The binder covers a patch of the target where short loops meet two helices, with a single strand residue at one edge. The patch is mixed: greasy side chains lie in the middle, and acidic and basic ones ring them. The target is a bacterial plasmid stabilization protein, and the binder is a 91-residue minibinder built from helices. Every structure and every binding outcome described here is computed, not measured in an experiment.

Target sequence: MAKYRVAFSDRAKKEMLSLSEETFNRIAEGCKRLEENPIPDGKHIKKLKGYESLFRLRVGDYRIVFHWKGSEVNIATILTRQDFGKKY

Starting design: MSEKEKRKERLKLYKEILKDGKKLIKKALKKGEEQKIIDFVAKKIVSSKGEYPNSPTFNAAAAKYVAMELGMSSKFVDEVLEKIKEIKKKQ

Backbone model:
Amino acid sequence: MAKYRVAFSDRAKKEMLSLSEETFNRIAEGCKRLEENPIPDGKHIKKLKGYESLFRLRVGDYRIVFHWKGSEVNIATILTRQDFGKKY
Amino acid sequence: MSEKEKRKERLKLYKEILKDGKKLIKKALKKGEEQKIIDFVAKKIVSSKGEYPNSPTFNAAAAKYVAMELGMSSKFVDEVLEKIKEIKKKQ
């Protein structure tokens, strides 16, 4: 039984659907981890400084930005490492 | 087959599942009958034709697209993939 509910924003859904099959599956498997544990570990999951409840999950060259409050995890956007660095 | 063409096929199947299953999914969600959705989705994926739709990675992606759209957990995906194995075993 999952401890956290992981949902995708409309934007994140569109971004996910645009990915290659391989990349989509890798990112989806990474997001599965958030169903059990979204707690920052300093490596794969980091809290974003300057934001109240915003985090990022690292999957290869991608950064999955998510909001986390209580038992709810909301995937906001899927960014490449480069685009993530420009914005955050 | 190019990645652009592969994505088009995945999206085509995904949209077909949601279109064809609209009433069943709505009713099953209302009644808490997730297994009916699992069975339907698995059957649609297995019935897709051609070399590409039958690959393990294609099946996983199709199930995950549906789960993402419906707000289902990874457990739903696991159950769809397991049901696909069961269906293929009987063929």
């Amino acid at each position: 039984m999952a401890k956290y509910r992981v949902a995708f924003s409309d934007r994140a859904k569109k971004e996910m659907l645009s990915l290659s099959e391989e990349t989509f599956n890798r990112i989806a498997e990474g997001c599965k981890r958030l169903e059990e544990n979204p707690i920052p570990d300093g490596k794969h999951i980091k809290k974003l400084k300057g934001y109240e409840s915003l985090f990022r999950l690292r999957v290869g060259d991608y950064r999955i930005v998510f909001h986390w409050k209580g038992s709810e995890v909301n995937i906001a956007t899927i960014l490449t490492r480069q685009d993530f660095g420009k914005k955050y | 087959m190019s990645e652009k063409e592969k994505r088009k096929e995945r999206l085509k199947l995904y949209k077909e599942i949601l279109k064809d299953g609209k009433k069943l999914i709505k009713k099953a969600l209302k009644k808490g009958e997730e297994q009916k959705i699992i069975d339907f989705v698995a059957k649609k994926i297995v019935s897709s034709k051609g070399e590409y739709p039958n690959s393990p990675t294609f099946n996983a992606a199709a199930a995950k697209y549906v789960a993402m759209e419906l707000g289902m957990s990874s457990k739903f995906v696991d159950e769809v993939l397991e049901k696909i194995k069961e269906i293929k075993k009987k063929q």

In the starting model, the binder's helix 1 lies along the target's L17 to E21 stretch. There R10 forms a salt bridge with E21 and L11 rests against L17. Helix 3 supplies the middle: Y65 covers L17 and F24, M68 sits among F8, K13, M16 and L17, and K64 pairs with E29. T57 and Y52 hydrogen-bond to E21. In helix 4, S74 bonds to E35 and D78 forms a salt bridge with K32. This design is the first reference.

Trial 1 combines three substitutions: L to I at position 11, M to Q at position 68 and D to R at position 78. This form of the binder is predicted to grip the target far less tightly, so the starting design remains the reference. In the reference, L11 touches L17, M68 fills the greasy center and D78 pairs with K32. The variant gives no reliable model of the complex, so its new contacts are unknown. One plausible reason is charge, since R78 would set a positive group against K32.

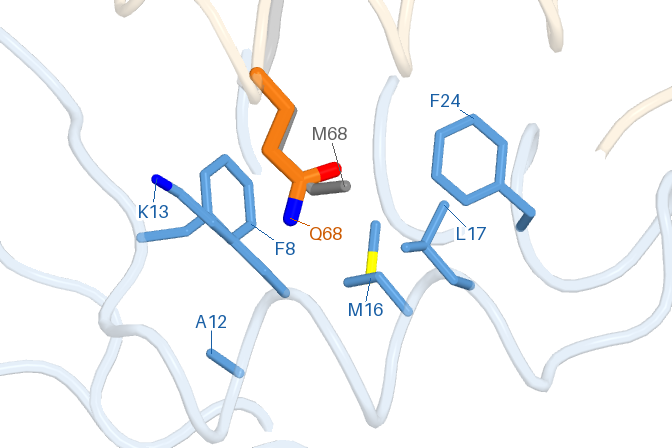
M to Q at position 68, laid onto the earlier design's pose, with the old side chain gray, the new one orange and target residues including F8, K13, M16 and L17 blue. Throughout, dashed lines are the polar contacts of just the one model drawn; only those that persist from model to model count as bonds in the text.

Trial 2 takes R to S at position 7, F to L at position 58 and E to A at position 69. Their joint consequence for complex formation is a large predicted loss, and the reference stands. R7, in helix 1, lies against S18, whereas S7 only grazes L17 and L19. F58 loses its backbone hydrogen bond to E21, and position 69 still just brushes K13. Hydrogen bonds from E3 and T57 to E21 also vanish, while A61 and M68 gain contacts with E21 and F24. The shorter S7 probably covers less surface, though the trial cannot separate the three changes.

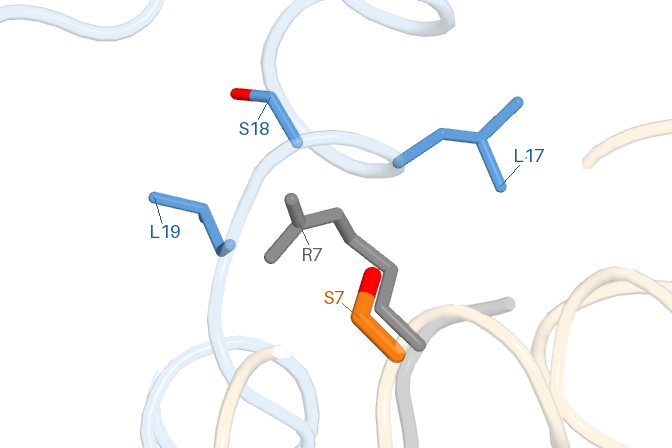
R to S at position 7, shown with target residues L17, S18 and L19.

Trial 3 places A to N at position 60, Y to H at position 65 and D to Y at position 78 on the target together: a probable large impairment, by prediction. The reference does not change. A60 makes only slight contact with N25, Y65 covers L17 and F24, and D78 pairs with K32. No dependable pose emerges for the variant. Losing the negative charge opposite K32 may contribute, but the blame cannot be divided.

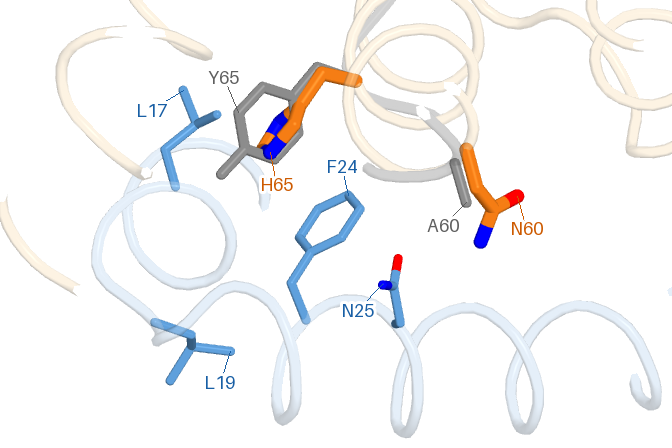
Y to H at position 65 and A to N at position 60, shown with target residues L17, L19, F24 and N25.

Trial 4 changes two helix 3 residues within the binding region, A to R at position 61 and M to Y at position 68. The pair is predicted to disfavor binding strongly, and the reference is kept. A61 is a small residue against F24, and M68 is a flexible one among F8, K13, M16 and L17. The variant's pose is too uncertain to read. Both new side chains are bulkier, so crowding is a reasonable suspicion.

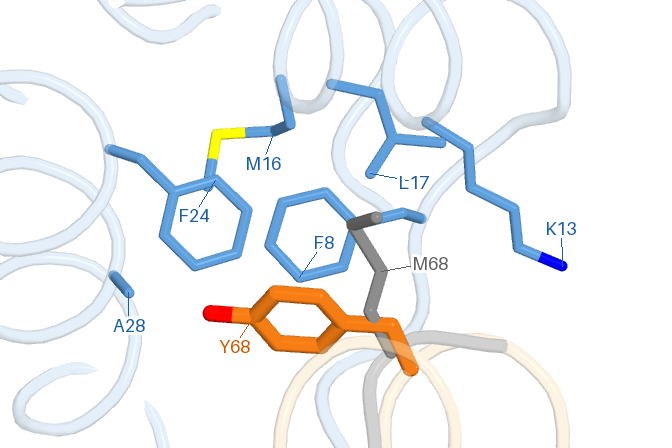
M to Y at position 68, shown with target residues including F8, K13, M16 and L17.

Trial 5 makes a single substitution, F to I at position 58. Carrying it, the binder is predicted to bind worse than the reference, which therefore stays. F58 sits near the start of helix 3, and its backbone hydrogen-bonds to E21; I58 merely skims that residue. T57 loses its bonds to E21 and N25, and K64 no longer touches A28. The swap of an aromatic ring for a smaller side chain seems to disturb this end of the helix, since the losses extend to its neighbors.

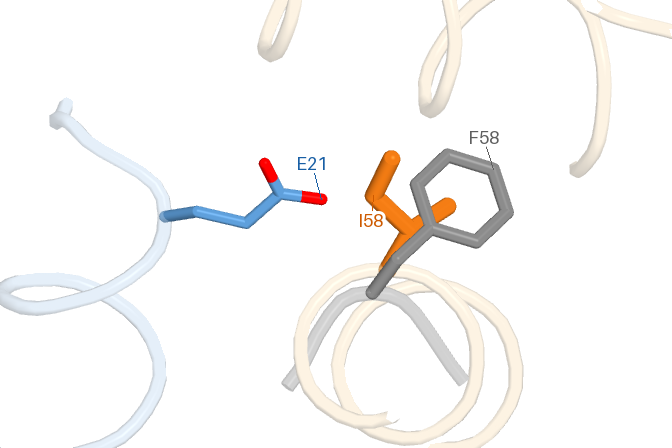
F to I at position 58, shown with target residue E21.

Trial 6 joins E to Q at position 3 with S to D at position 74. This form is predicted to grip the target far less tightly, and the starting design is still the reference. The side chain of E3 hydrogen-bonds to the backbone of E21. S74 touches K32 and bonds to E35 through both its backbone and its side chain. The variant yields no trustworthy pose. An acid at 74 would meet the like charge of E35, a possible cost, although K32 is also close.

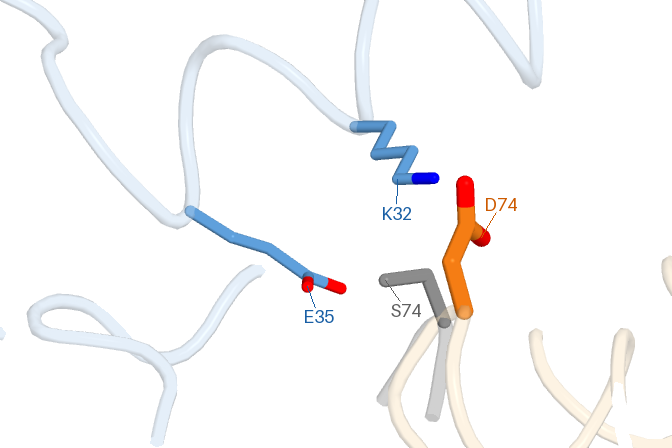
S to D at position 74, shown with target residues K32 and E35.

Trial 7 pairs K to F at position 64 with E to K at position 82. The consequence for complex formation is a plain predicted gain, and this design becomes the reference. K64 gives up its hydrogen bond to N25 and its salt bridge with E29. In exchange, F64 covers F8, M16, F24 and A28. Position 82, in helix 4, has no lasting target contact before or after. The greasy ring probably suits these mostly greasy neighbors better than a charge does, though the two substitutions are not tested apart.

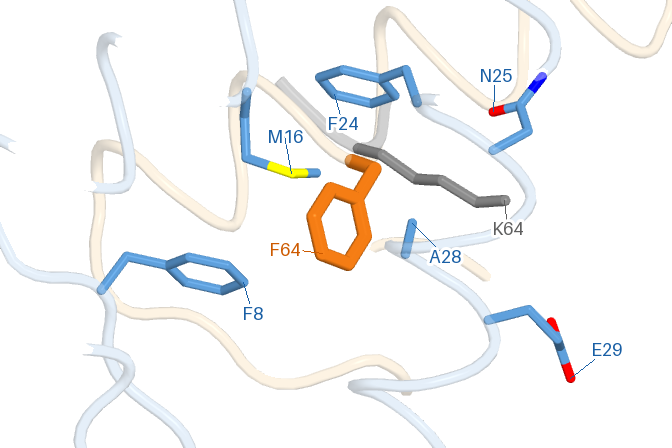
K to F at position 64, shown with target residues F8, M16, F24, N25, A28 and E29.

Trial 8 puts T to D at position 57 on the target: a probable improvement, by prediction, and the new reference. The contacts do not explain it. T57 hydrogen-bonds to E21, whereas D57 brings a second negative charge close to that same residue. Its backbone bond to N25 persists, but E3 loses its contacts with S20 and E21.

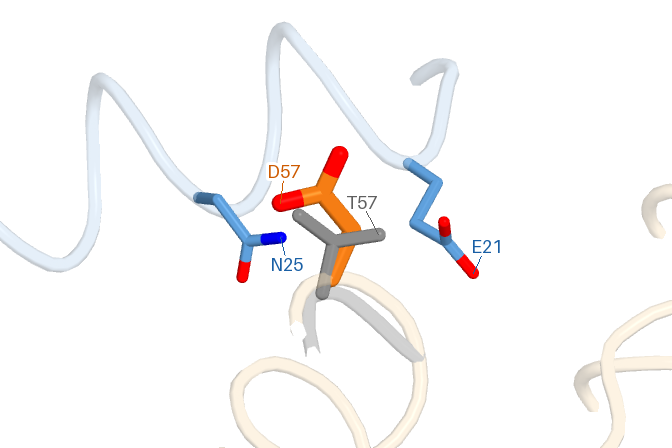
T to D at position 57, shown with target residues E21 and N25.

Trial 9 introduces A to F at position 60, A to S at position 61 and K to E at position 75. Within the binding region, the set is predicted to favor binding, and it is carried forward as the reference. F60 now spans N25, A28, E29 and K32, where A60 barely met N25. S61 adds a hydrogen bond to E21 and keeps its contact with F24. In helix 4, the side chain of E75 bonds to the backbone of M1, which K75 does not reach. Y14 also gains L17, while F64 lets go of M16. The larger buried surface at F60 is a likely contributor, but the three are never separated.

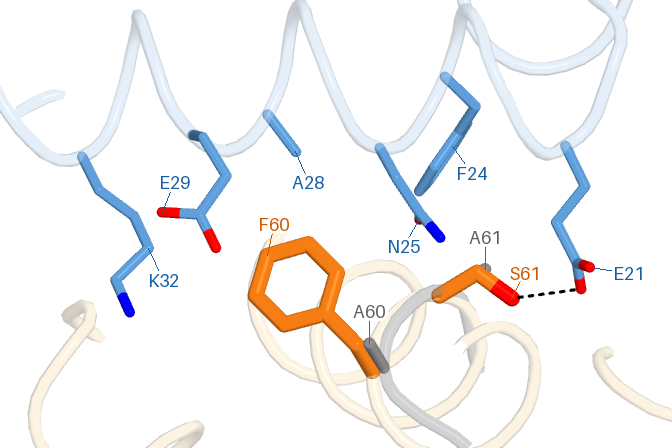
A to S at position 61 and A to F at position 60, shown with target residues E21, F24, N25, A28, E29 and K32.

Trial 10 carries E to L at position 9, D to S at position 57 and E to M at position 69. With them, the binder is predicted to bind about like the reference, which is retained. S57 replaces a nearby like charge with hydrogen bonds to E21 and N25, and M69 rests more firmly on K13. Position 9 makes no steady target contact either way, and F64 loses K32. The new contacts bring no visible advantage.

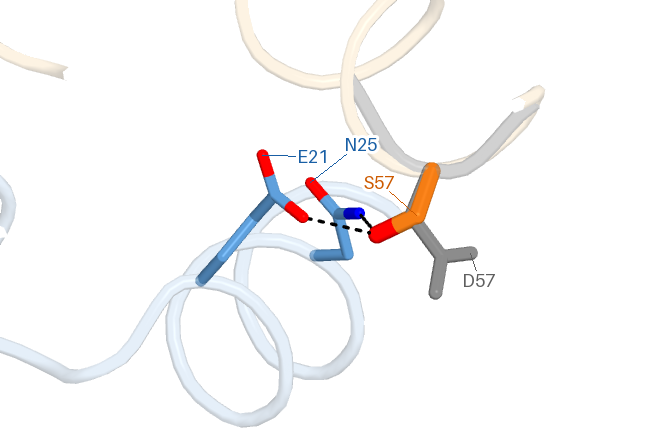
D to S at position 57, shown with target residues E21 and N25.

Trial 11 tests D to S at position 57 alone. This form is predicted to grip the target about as tightly, so the reference holds. The hydrogen bonds to E21 and N25 appear again, and the backbone bond to N25 remains. Relief from like charge might be expected to help, yet the contacts do not show why it fails to.

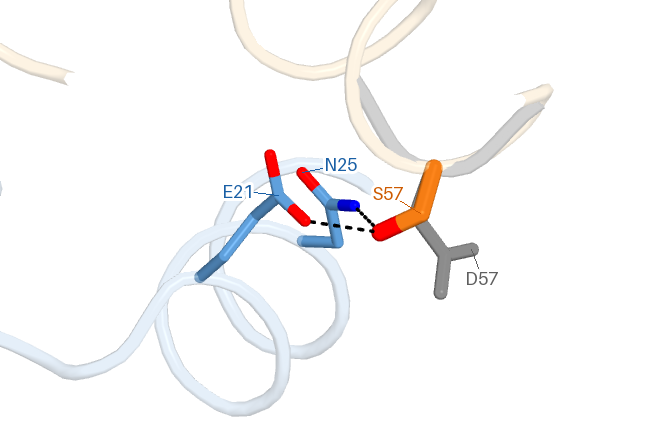
D to S at position 57 as a single substitution, shown with target residues E21 and N25.

Trial 12 combines D to S at position 57, E to M at position 69 and E to K at position 79. The consequence for complex formation is no clear predicted difference, and the reference stays. S57 and M69 make the contacts seen before, with E21 and N25 and with K13. Position 79 has no steady contact in either form, which fits a residue of little direct influence.

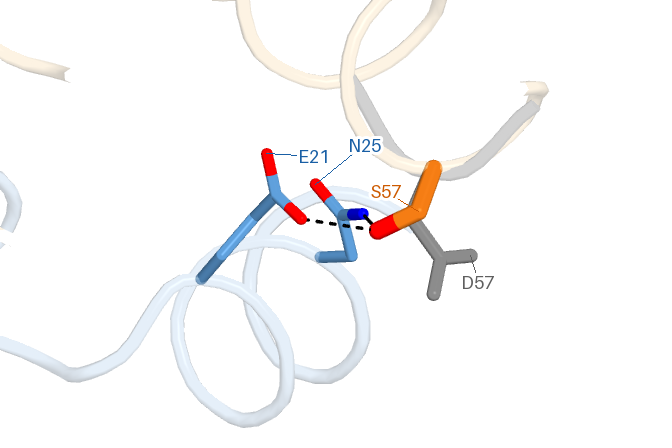
D to S at position 57, in the variant that also changes positions 69 and 79, shown with target residues E21 and N25.

Trial 13 sets F to Y at position 40 on the target: a probable wash, by prediction, with no change of reference. This helix 2 residue has no steady target contact before or after. F64 loses its touch on K32, apparently at little cost.

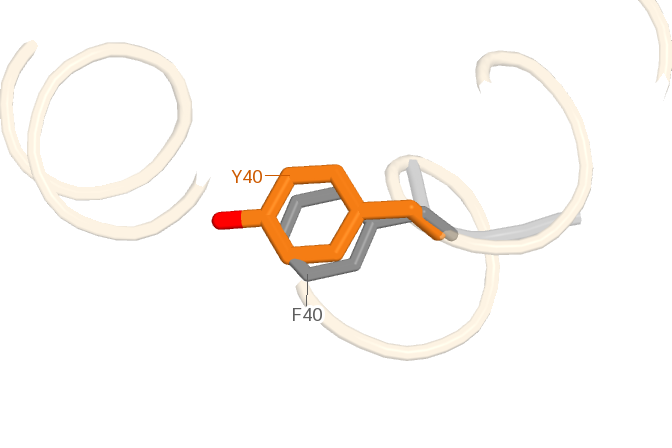
F to Y at position 40, with no target residue close enough to be drawn.

Trial 14 alters helix 3 within the binding region: F to I at position 60, M to F at position 68 and E to Y at position 69. Together they are predicted to disfavor binding strongly, and the reference is unchanged. I60 keeps only N25 and gives up A28, E29 and K32. F68 gains F24 but drops K13, and Y69 has no steady contact. F64 also loses F8 and K32. The smaller I60 probably covers too little surface, though the others may share the blame.

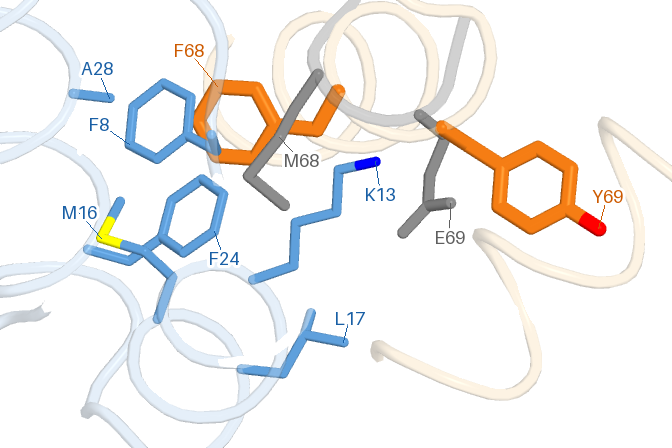
M to F at position 68 and E to Y at position 69, shown with target residues including F8, K13, M16 and F24.

Trial 15 makes one substitution, S to R at position 61. Carrying it, the binder is predicted to bind far worse than the reference, which is kept. R61 does form a salt bridge with E21 and still touches F24. R10 gains a salt bridge with E21 too. However, D57 loses its backbone bond to N25, and F60 loses E29. The long arginine is probably too large for this spot, so that the favorable charge pairing does not repay the disturbance.

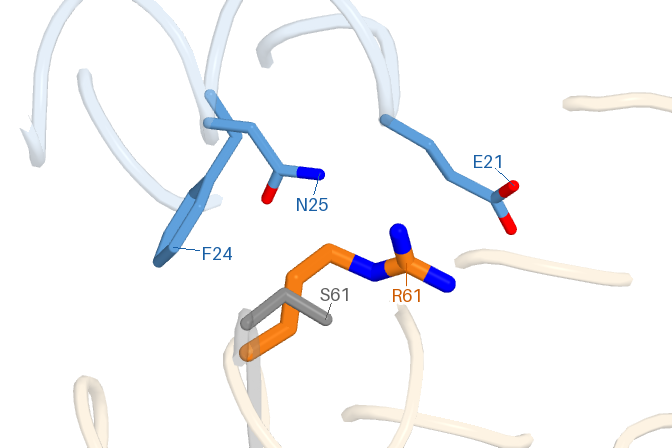
S to R at position 61, shown with target residues E21, F24 and N25.

Trial 16 brings together L to V at position 11, D to S at position 57 and I to V at position 84. This form is predicted to grip the target about as tightly, and the reference remains. V11 still rests on L17, as a greasy side chain of similar character might. S57 again bonds to E21 and N25, S61 loses some contact with E21, and position 84 stays away from the target.

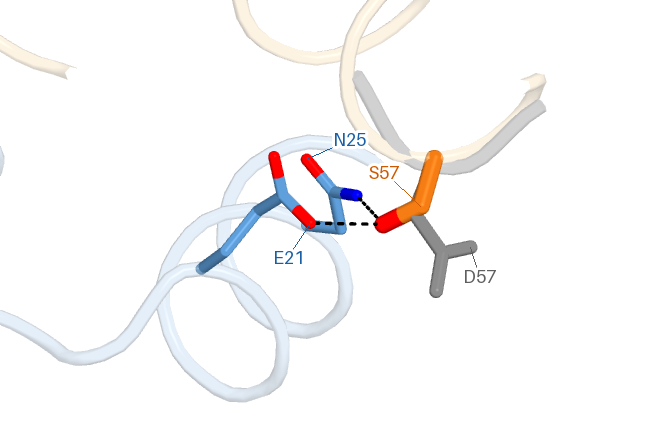
D to S at position 57, in the variant that also changes positions 11 and 84, shown with target residues E21 and N25.

Trial 17 unites E to R at position 3, Y to L at position 65 and E to Q at position 69. The consequence for complex formation is a plain predicted loss, and the reference is not replaced. R3 loses the faint touch on S20. L65 holds L17 and even adds F24, while Q69 only grazes K13 and L17. Elsewhere, R10 shifts from E21 toward F24, S61 loses its hydrogen bond to E21, and F60 loses K32. Weaker polar contact with E21 is a possible reason, but no single substitution can be held responsible.

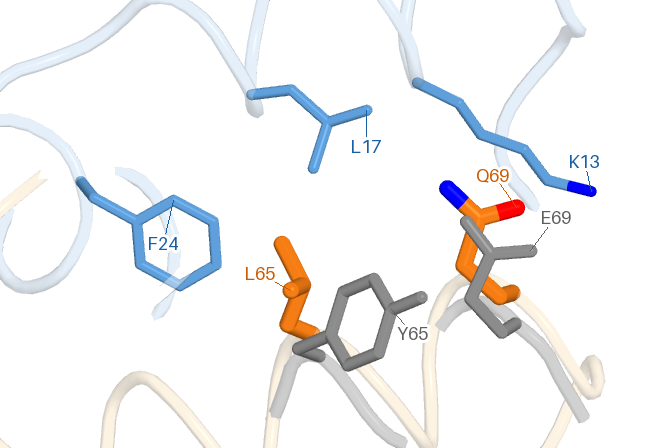
Y to L at position 65 and E to Q at position 69, shown with target residues K13, L17 and F24.

The best design overall is the one from trial 9, predicted to bind far better than the starting design.

Best design: MSEKEKRKERLKLYKEILKDGKKLIKKALKKGEEQKIIDFVAKKIVSSKGEYPNSPDFNFSAAFYVAMELGMSSEFVDEVLKKIKEIKKKQ

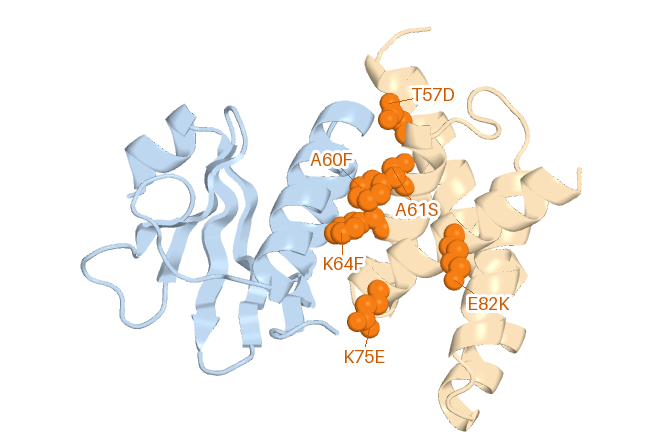
The whole final complex, with the target pale blue, the binder pale orange and the side chains that differ from the start shown as orange spheres.

The predictions favor a binder whose helix 3 lays a greasy, partly aromatic face over F8, M16, F24 and A28 of the target. Phenylalanine at 64 and at 60 fits that need, although each arrives with other substitutions. Methionine at 68 is best left alone: glutamine, tyrosine and phenylalanine all appear in much weaker variants, always in company. Position 61 wants a small side chain. Arginine there is strongly disfavored on its own, despite its salt bridge. F58 also merits keeping, since isoleucine alone weakens the prediction.

Around this center, polar and charged residues meet the target's rim. R10 faces E21, S74 faces E35, and D78 pairs with K32; variants that change S74 or D78 all fare far worse, but never through that change alone. Position 57 accepts aspartate or serine about equally, so an added hydrogen bond there is no guarantee of a better binder. Position 11 tolerates valine in one combination and should stay greasy to meet L17. Changes at positions without target contact, such as 40, offer little to gain. The main things to avoid are bulk at 61, lost coverage at 60, and a positive charge facing K32, the last two with the doubt that combined substitutions leave.